# Antibody Fv designs against *Anaerosacchariphilus polymeriproducens* acylphosphatase

Target acylphosphatase (residues unprefixed): MFWGKFKDFLLIGKSETINLPIFSETKIIRKSISFEGQVQNVGFRMETKLLAEKLGLTGKAINLYDGTVFVELQGTQEKIDFLITCLYQVRRIEITNYTINDLPLVEDEVSFIIR

Starting Fv (heavy chain H:, light chain L:, each numbered sequentially): VH: QVQLVQSGAEVKKPGSSVKVSCKASGGSIYHIAVGWVRQAPGQGLEWVGSVVPALSSINYARKFQGRVTITADKSSNIAYMELTSLRFEDTAVYYCARSWIPFDPSGNILGLYDIDVWGQGTTVTVSS VL: QSALTQPPSASGSPGQSVTISCTGTYNDIGKYDLVSWYQQHAGKVPKLMIFEVSERPSGVPDRFSGSKSGNTASLTVSGLQAEDEADYYCSSLDVSLSEIVFGGGTKLTVL

All structures and binding effects here were predicted by computation, and none was measured.

## H:55 L to P, H:100 W to D

The starting Fv was the first template. L to P at position H:55 replaced a side chain resting on F82 and T85, and W to D at H:100 removed a ring lying against Q89 and R91. The change was predicted to be roughly neutral for binding and was not kept. The Fv shifted, H:P55 met D81 and F82, and H:D100 made a backbone hydrogen bond to Q89. New contacts from H:A54 may have offset losses around R91.

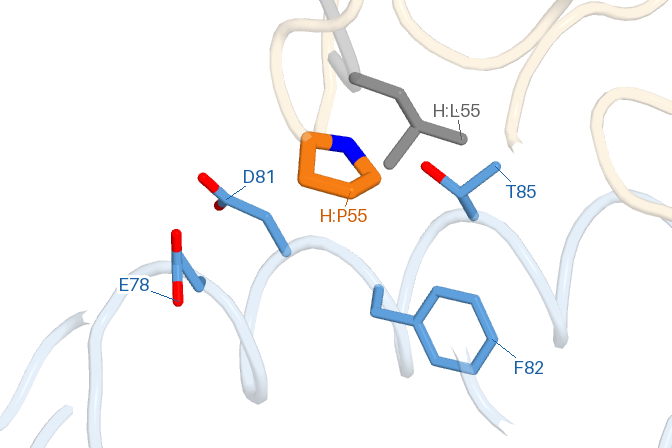
L to P at H:55, with the old side chain gray, the new one orange, and target E78, D81, F82 and T85 blue. In every panel, a dashed line is a polar contact in that particular model; a bond that most other predictions lack is treated as absent in the text.

## H:31 H to D, H:101 I to Y

H to D at position H:31 replaced a ring that touched I84, T85, Y88 and Y98 and hydrogen-bonded to T85 and Y98. I to Y at H:101 altered a Q89 contact. Binding-wise, the variant was predicted to be severely impaired, and no reliable pose emerged. Aspartate probably suited this largely nonpolar patch near acidic D81 poorly, although H:Y101 may have contributed.

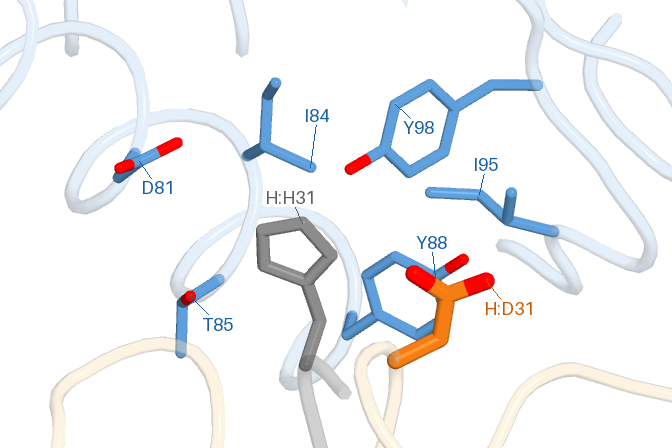
H to D at H:31, laid onto the template pose near I84, T85, Y88 and Y98.

## H:32 I to L, H:55 L to F

I to L at position H:32 changed a residue grazing Y88, while L to F at H:55 enlarged the one on F82 and T85. The variant's computed engagement with the target faded. Its placement was uncertain, so crowding of the helix by phenylalanine remained only a possibility.

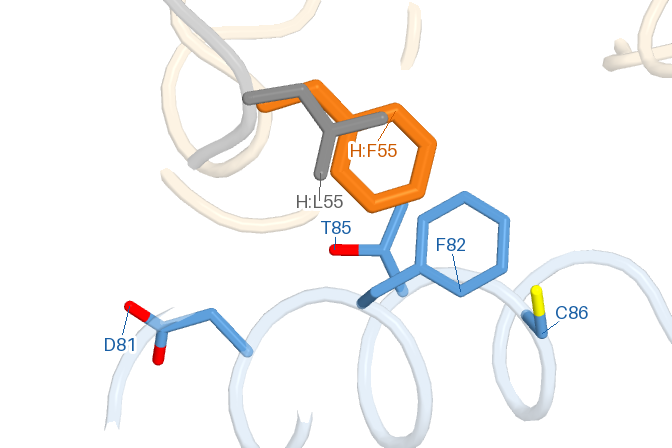
L to F at H:55, laid onto the template pose near F82 and T85.

## H:26 G to N, H:52 V to T, H:114 D to E

G to N at position H:26 and V to T at H:52 changed residues brushing T96 and T85, respectively. D to E at H:114 lengthened the salt-bridge partner of R91. For binding, the set was predicted to be detrimental. The pose moved but the bridge survived. H:N26 skimmed I95 and T96 and H:T52 lost touch, small differences that did not explain the decline.

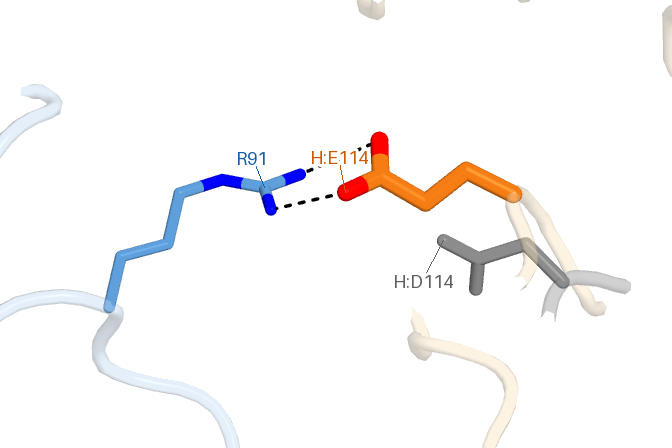
D to E at H:114, beside R91.

## H:103 F to I, H:114 D to E, L:51 F to H

F to I at position H:103 removed a ring on F82. D to E at H:114 and F to H at L:51 altered the salt bridge and the packing at R91. The change was about neutral for modelled binding, and the template stayed. Both R91 contacts persisted in a shifted pose. H:I103 moved to C86 while H:I109 covered F82, suggesting that the hydrophobic residues of CDR-H3 could share this surface.

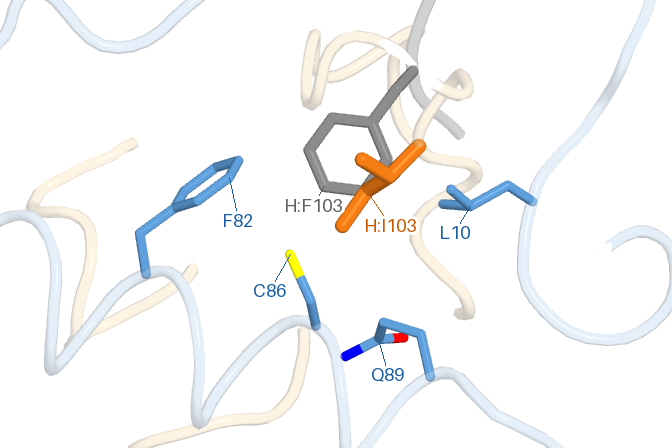
F to I at H:103 near F82 and C86, with the old binder laid onto the new pose.

## H:52 V to D, L:54 S to M

V to D at position H:52 changed a residue just reaching T85, and S to M at L:54 changed one with no stable contact. Predicted binding was greatly impaired, and the complex could not be modelled reliably. A charge in place of a possibly sheltered valine may have disturbed CDR-H2.

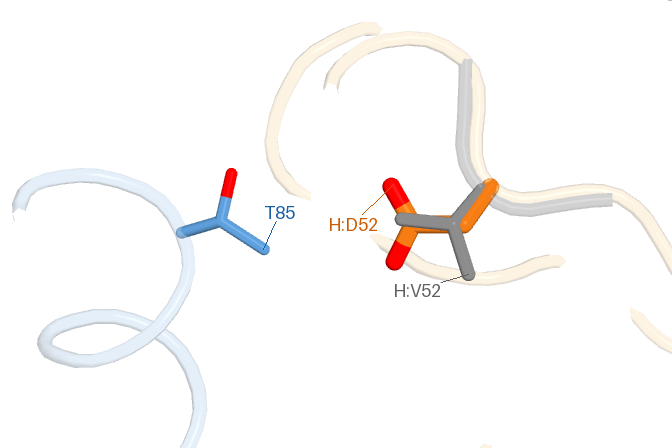
V to D at H:52, laid onto the template pose near T85.

## H:54 A to L, H:114 D to N, L:54 S to T

A to L at position H:54 enlarged a residue skimming D81 and T85, and D to N at H:114 neutralized the partner of R91. S to T at L:54 lay outside the steady contacts. Predicted engagement weakened, with no dependable pose. Crowding at the helix and loss of the charge pair were both plausible causes.

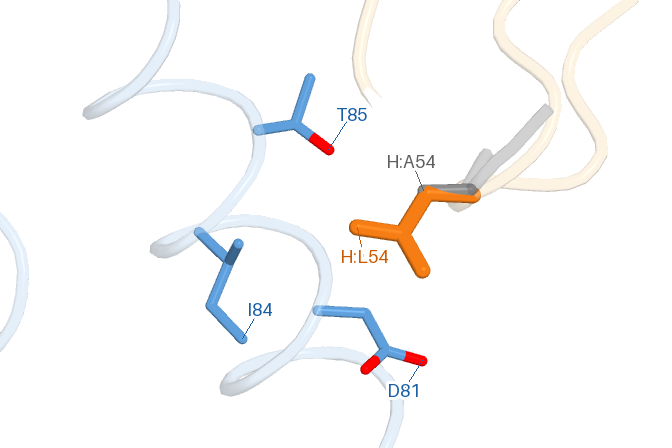
A to L at H:54, near D81, I84 and T85.

## H:30 Y to N, H:100 W to Y, H:105 P to S

Y to N at position H:30 replaced a ring lightly touching D81 and Y98, and W to Y at H:100 shrank the one on Q89 and R91. P to S at H:105 changed a residue whose backbone bonded to N19. For computed binding, the combination was highly detrimental and left the pose unresolved. Reduced aromatic surface and a looser CDR-H3 could each have mattered.

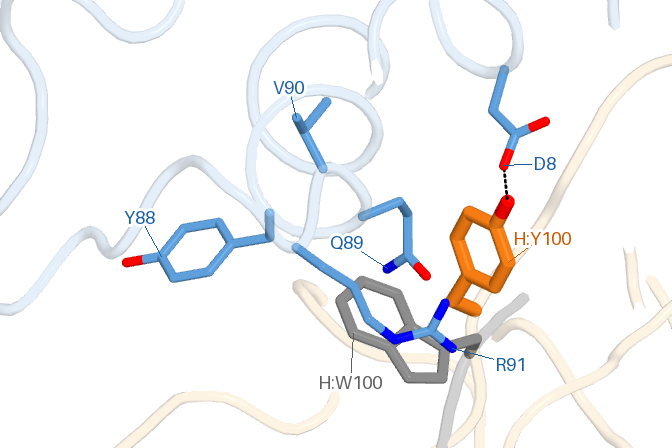
W to Y at H:100, near Y88, Q89, V90 and R91.

## H:26 G to A, H:30 Y to F

G to A at position H:26 added a methyl group near T96, and Y to F at H:30 removed a hydroxyl from the ring grazing D81 and Y98. The change was predicted to hurt binding. After a shift, H:A26 made no lasting contact, H:F30 brushed only D81, and H:H31 also met D81. Both replacements of H:G26 came in weaker designs, hinting that CDR-H1 needed glycine's backbone freedom.

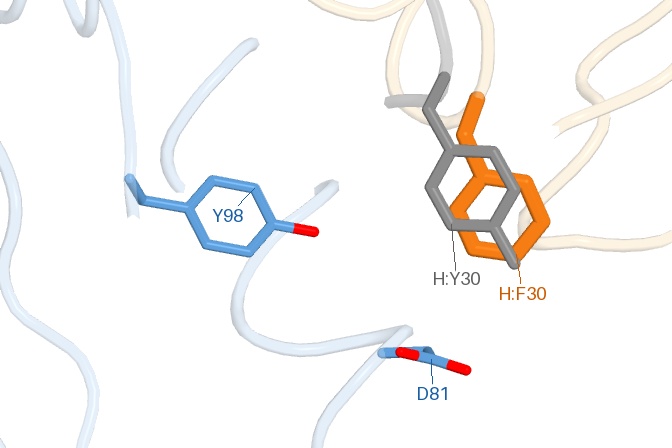
Y to F at H:30, near D81 and Y98.

## H:30 Y to V, H:106 S to A, H:107 G to N

Y to V at position H:30 removed the same ring. S to A at H:106 changed a residue skirting N19, L20 and P21, and G to N at H:107 changed one bonded backbone-to-backbone with N19. Binding-wise, the variant was essentially unchanged in the prediction and was not adopted. None of the new residues held the target, and H:F103 moved from F82 to F6 as the pose shifted. The original contacts were apparently dispensable.

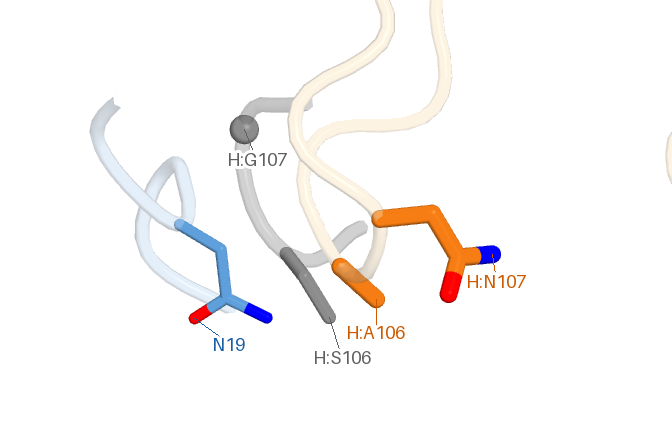
G to N at H:107 and S to A at H:106 near N19, with the old binder laid onto the new pose.

## H:31 H to L, H:100 W to D

H to L at position H:31 removed the hydrogen-bonding ring among I84, T85, Y88 and Y98. W to D at H:100 took the indole off Q89 and R91. Modelled engagement fell sharply, and no trustworthy pose was found. Because H:D100 had been tolerated alongside H:P55, suspicion fell mainly on leucine, whose side chain cannot hydrogen-bond.

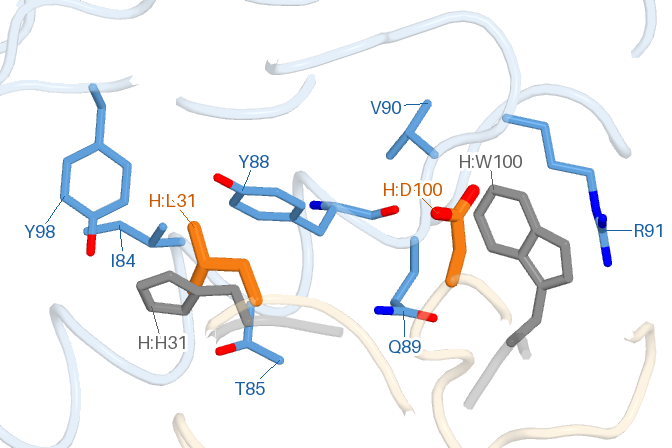
H to L at H:31 and W to D at H:100, laid onto the template pose near T85, Y88, Q89, R91 and Y98.

## H:26 G to N, H:54 A to H, H:100 W to Y

G to N at position H:26 and A to H at H:54 added bulk at light contacts with T96 and with D81 and T85, respectively. W to Y at H:100 altered the packing on Q89 and R91. For predicted binding, these substitutions were strongly detrimental, leaving the placement unclear. Each position had been enlarged or reshaped in an earlier weaker design, so no single cause stood out.

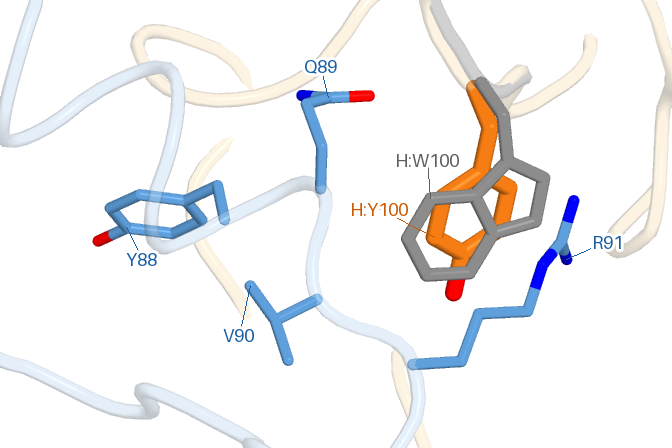
W to Y at H:100, laid onto the template pose near Q89 and R91.

## H:31 H to Y, H:99 S to T

H to Y at position H:31 lengthened the ring among I84, T85, Y88 and Y98, and S to T at H:99 changed a residue grazing Q89. The change was predicted to help binding, and this design became the template. In an adjusted pose, H:Y31 hydrogen-bonded to D81 and lay against D81, I84, Y88 and Y98, while H:S28 met Y88. H:T99 made no steady contact. Tyrosine probably offered both nonpolar surface and a well-placed hydroxyl, though its effect was not isolated.

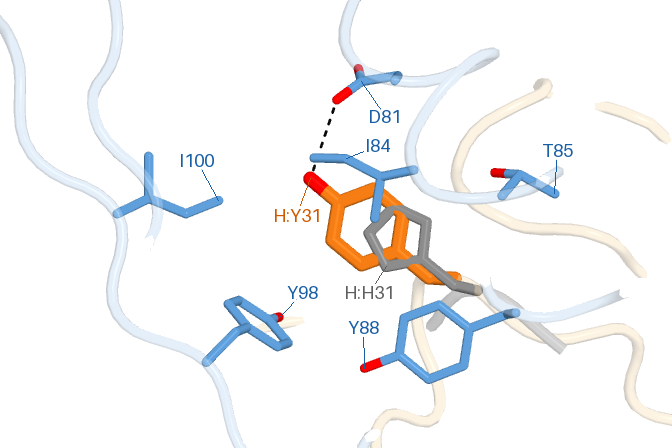
H to Y at H:31, among D81, I84, Y88 and Y98.

## H:31 Y to W, H:103 F to V

Y to W at position H:31 replaced the ring bonded to D81, and F to V at H:103 shrank the residue on F82. Binding-wise, the variant was computed to be impaired. H:W31 reached I100 and bonded to Y98 instead of D81, H:V103 touched P21 and F82, and the shifted H:P105 released N19. Wider packing perhaps failed to repay the lost hydrogen bonds.

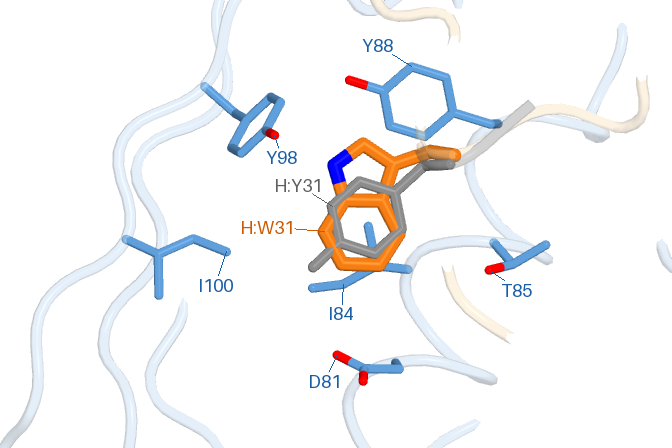
Y to W at H:31, among D81, I84, Y88, Y98 and I100.

## H:31 Y to H, H:55 L to V

Y to H at position H:31 restored histidine in place of the D81 partner, and L to V at H:55 shortened the residue on F82 and T85. Expected engagement dropped steeply, without a credible pose. Histidine had supported a defined pose in the starting Fv, so valine's shorter reach probably added to the cost of losing tyrosine.

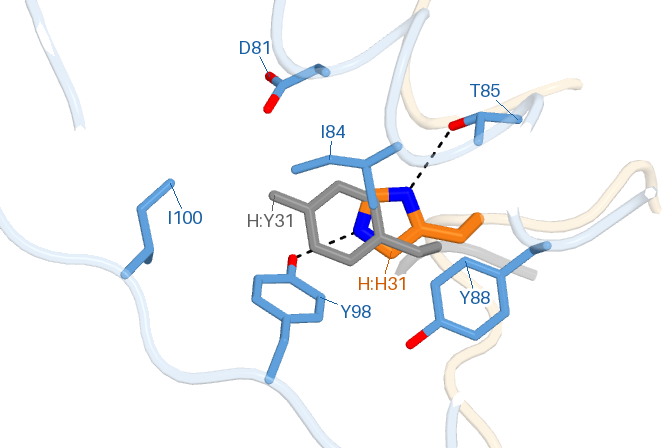
Y to H at H:31, near D81, I84, Y88 and Y98.

## H:101 I to F, H:116 D to N

I to F at position H:101 changed a residue that rested on Q89 and bonded to it through the backbone. D to N at H:116 removed a charge at the fringe of R91. For binding, the pair was predicted to be beneficial, and it entered the template. H:F101 kept both Q89 interactions and added T85, while H:R98 bonded to the Y88 backbone. H:N116 had no stable contact, so better coverage of the helix was a plausible explanation.

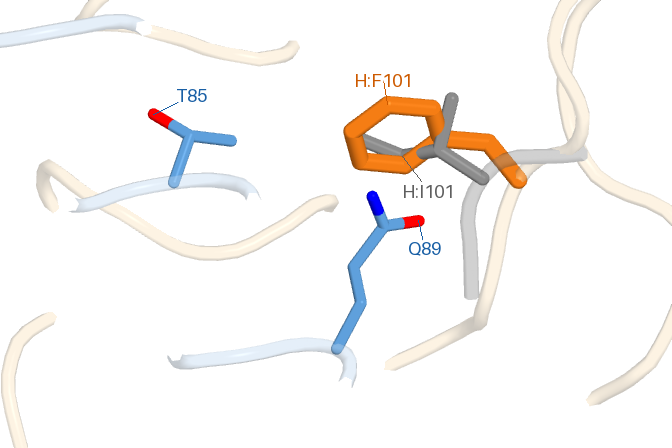
I to F at H:101, beside T85 and Q89.

## H:102 P to L, H:113 Y to G, H:116 N to D

P to L at position H:102 and the reversion N to D at H:116 changed residues without steady contacts. Y to G at H:113 removed a hydrogen bond to R91. The change helped predicted binding and was carried forward. None of the new residues touched the target consistently. The pose shifted, breaking the contacts of H:R98 with Y88, H:F103 with F82 and H:P105 with N19. These losses did not explain the gain, but a more flexible CDR-H3 may have settled into a better fit.

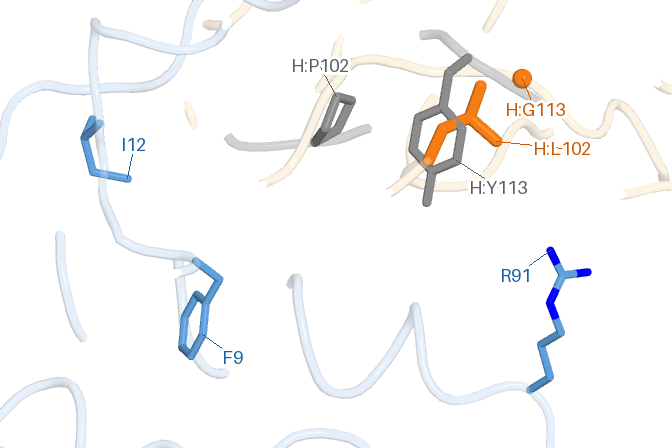
Y to G at H:113 and P to L at H:102, near F9, I12 and R91.

## What the target favored

The best design retained H:Y31, H:T99, H:F101, H:L102 and H:G113. It was predicted to bind far better than the starting Fv, with a confidently modelled interface.

Final Fv: VH: QVQLVQSGAEVKKPGSSVKVSCKASGGSIYYIAVGWVRQAPGQGLEWVGSVVPALSSINYARKFQGRVTITADKSSNIAYMELTSLRFEDTAVYYCARTWFLFDPSGNILGLGDIDVWGQGTTVTVSS VL: QSALTQPPSASGSPGQSVTISCTGTYNDIGKYDLVSWYQQHAGKVPKLMIFEVSERPSGVPDRFSGSKSGNTASLTVSGLQAEDEADYYCSSLDVSLSEIVFGGGTKLTVL

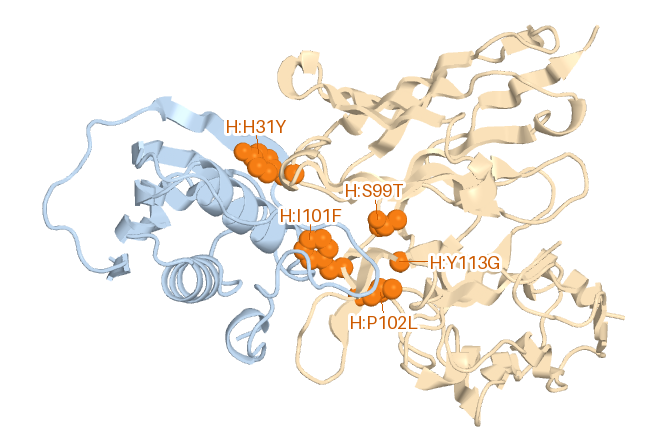
The final complex, with the target pale blue, the binder pale orange, and side chains differing from the start as orange spheres.

The predictions favored a hydrogen-bonding ring at H:31, best of all tyrosine, which paired with D81 and covered I84, Y88 and Y98. Along the same helix they favored leucine at H:55 against F82 and T85, and the aromatic H:W100 and H:F101 against Q89. R91 was held by H:W100, L:F51 and an acid at H:114, where glutamate also kept the salt bridge.

The final model also placed hydrophobic CDR-H3 residues on the target's N-terminal region: H:F103 on F2, W3 and F6, H:I109 on L20, and H:L112 on I18. H:57 to H:59, H:109, H:110 and L:S98 hydrogen-bonded along the S15 to N19 loop, largely through backbone atoms on one side or the other.

The predictions argued against aspartate or leucine at H:31, replacing H:G26 or H:V52, enlarging H:A54, phenylalanine or valine at H:55, tyrosine at H:100, and neutralizing H:114. Each was tested only alongside other substitutions, so these cautions remained tentative.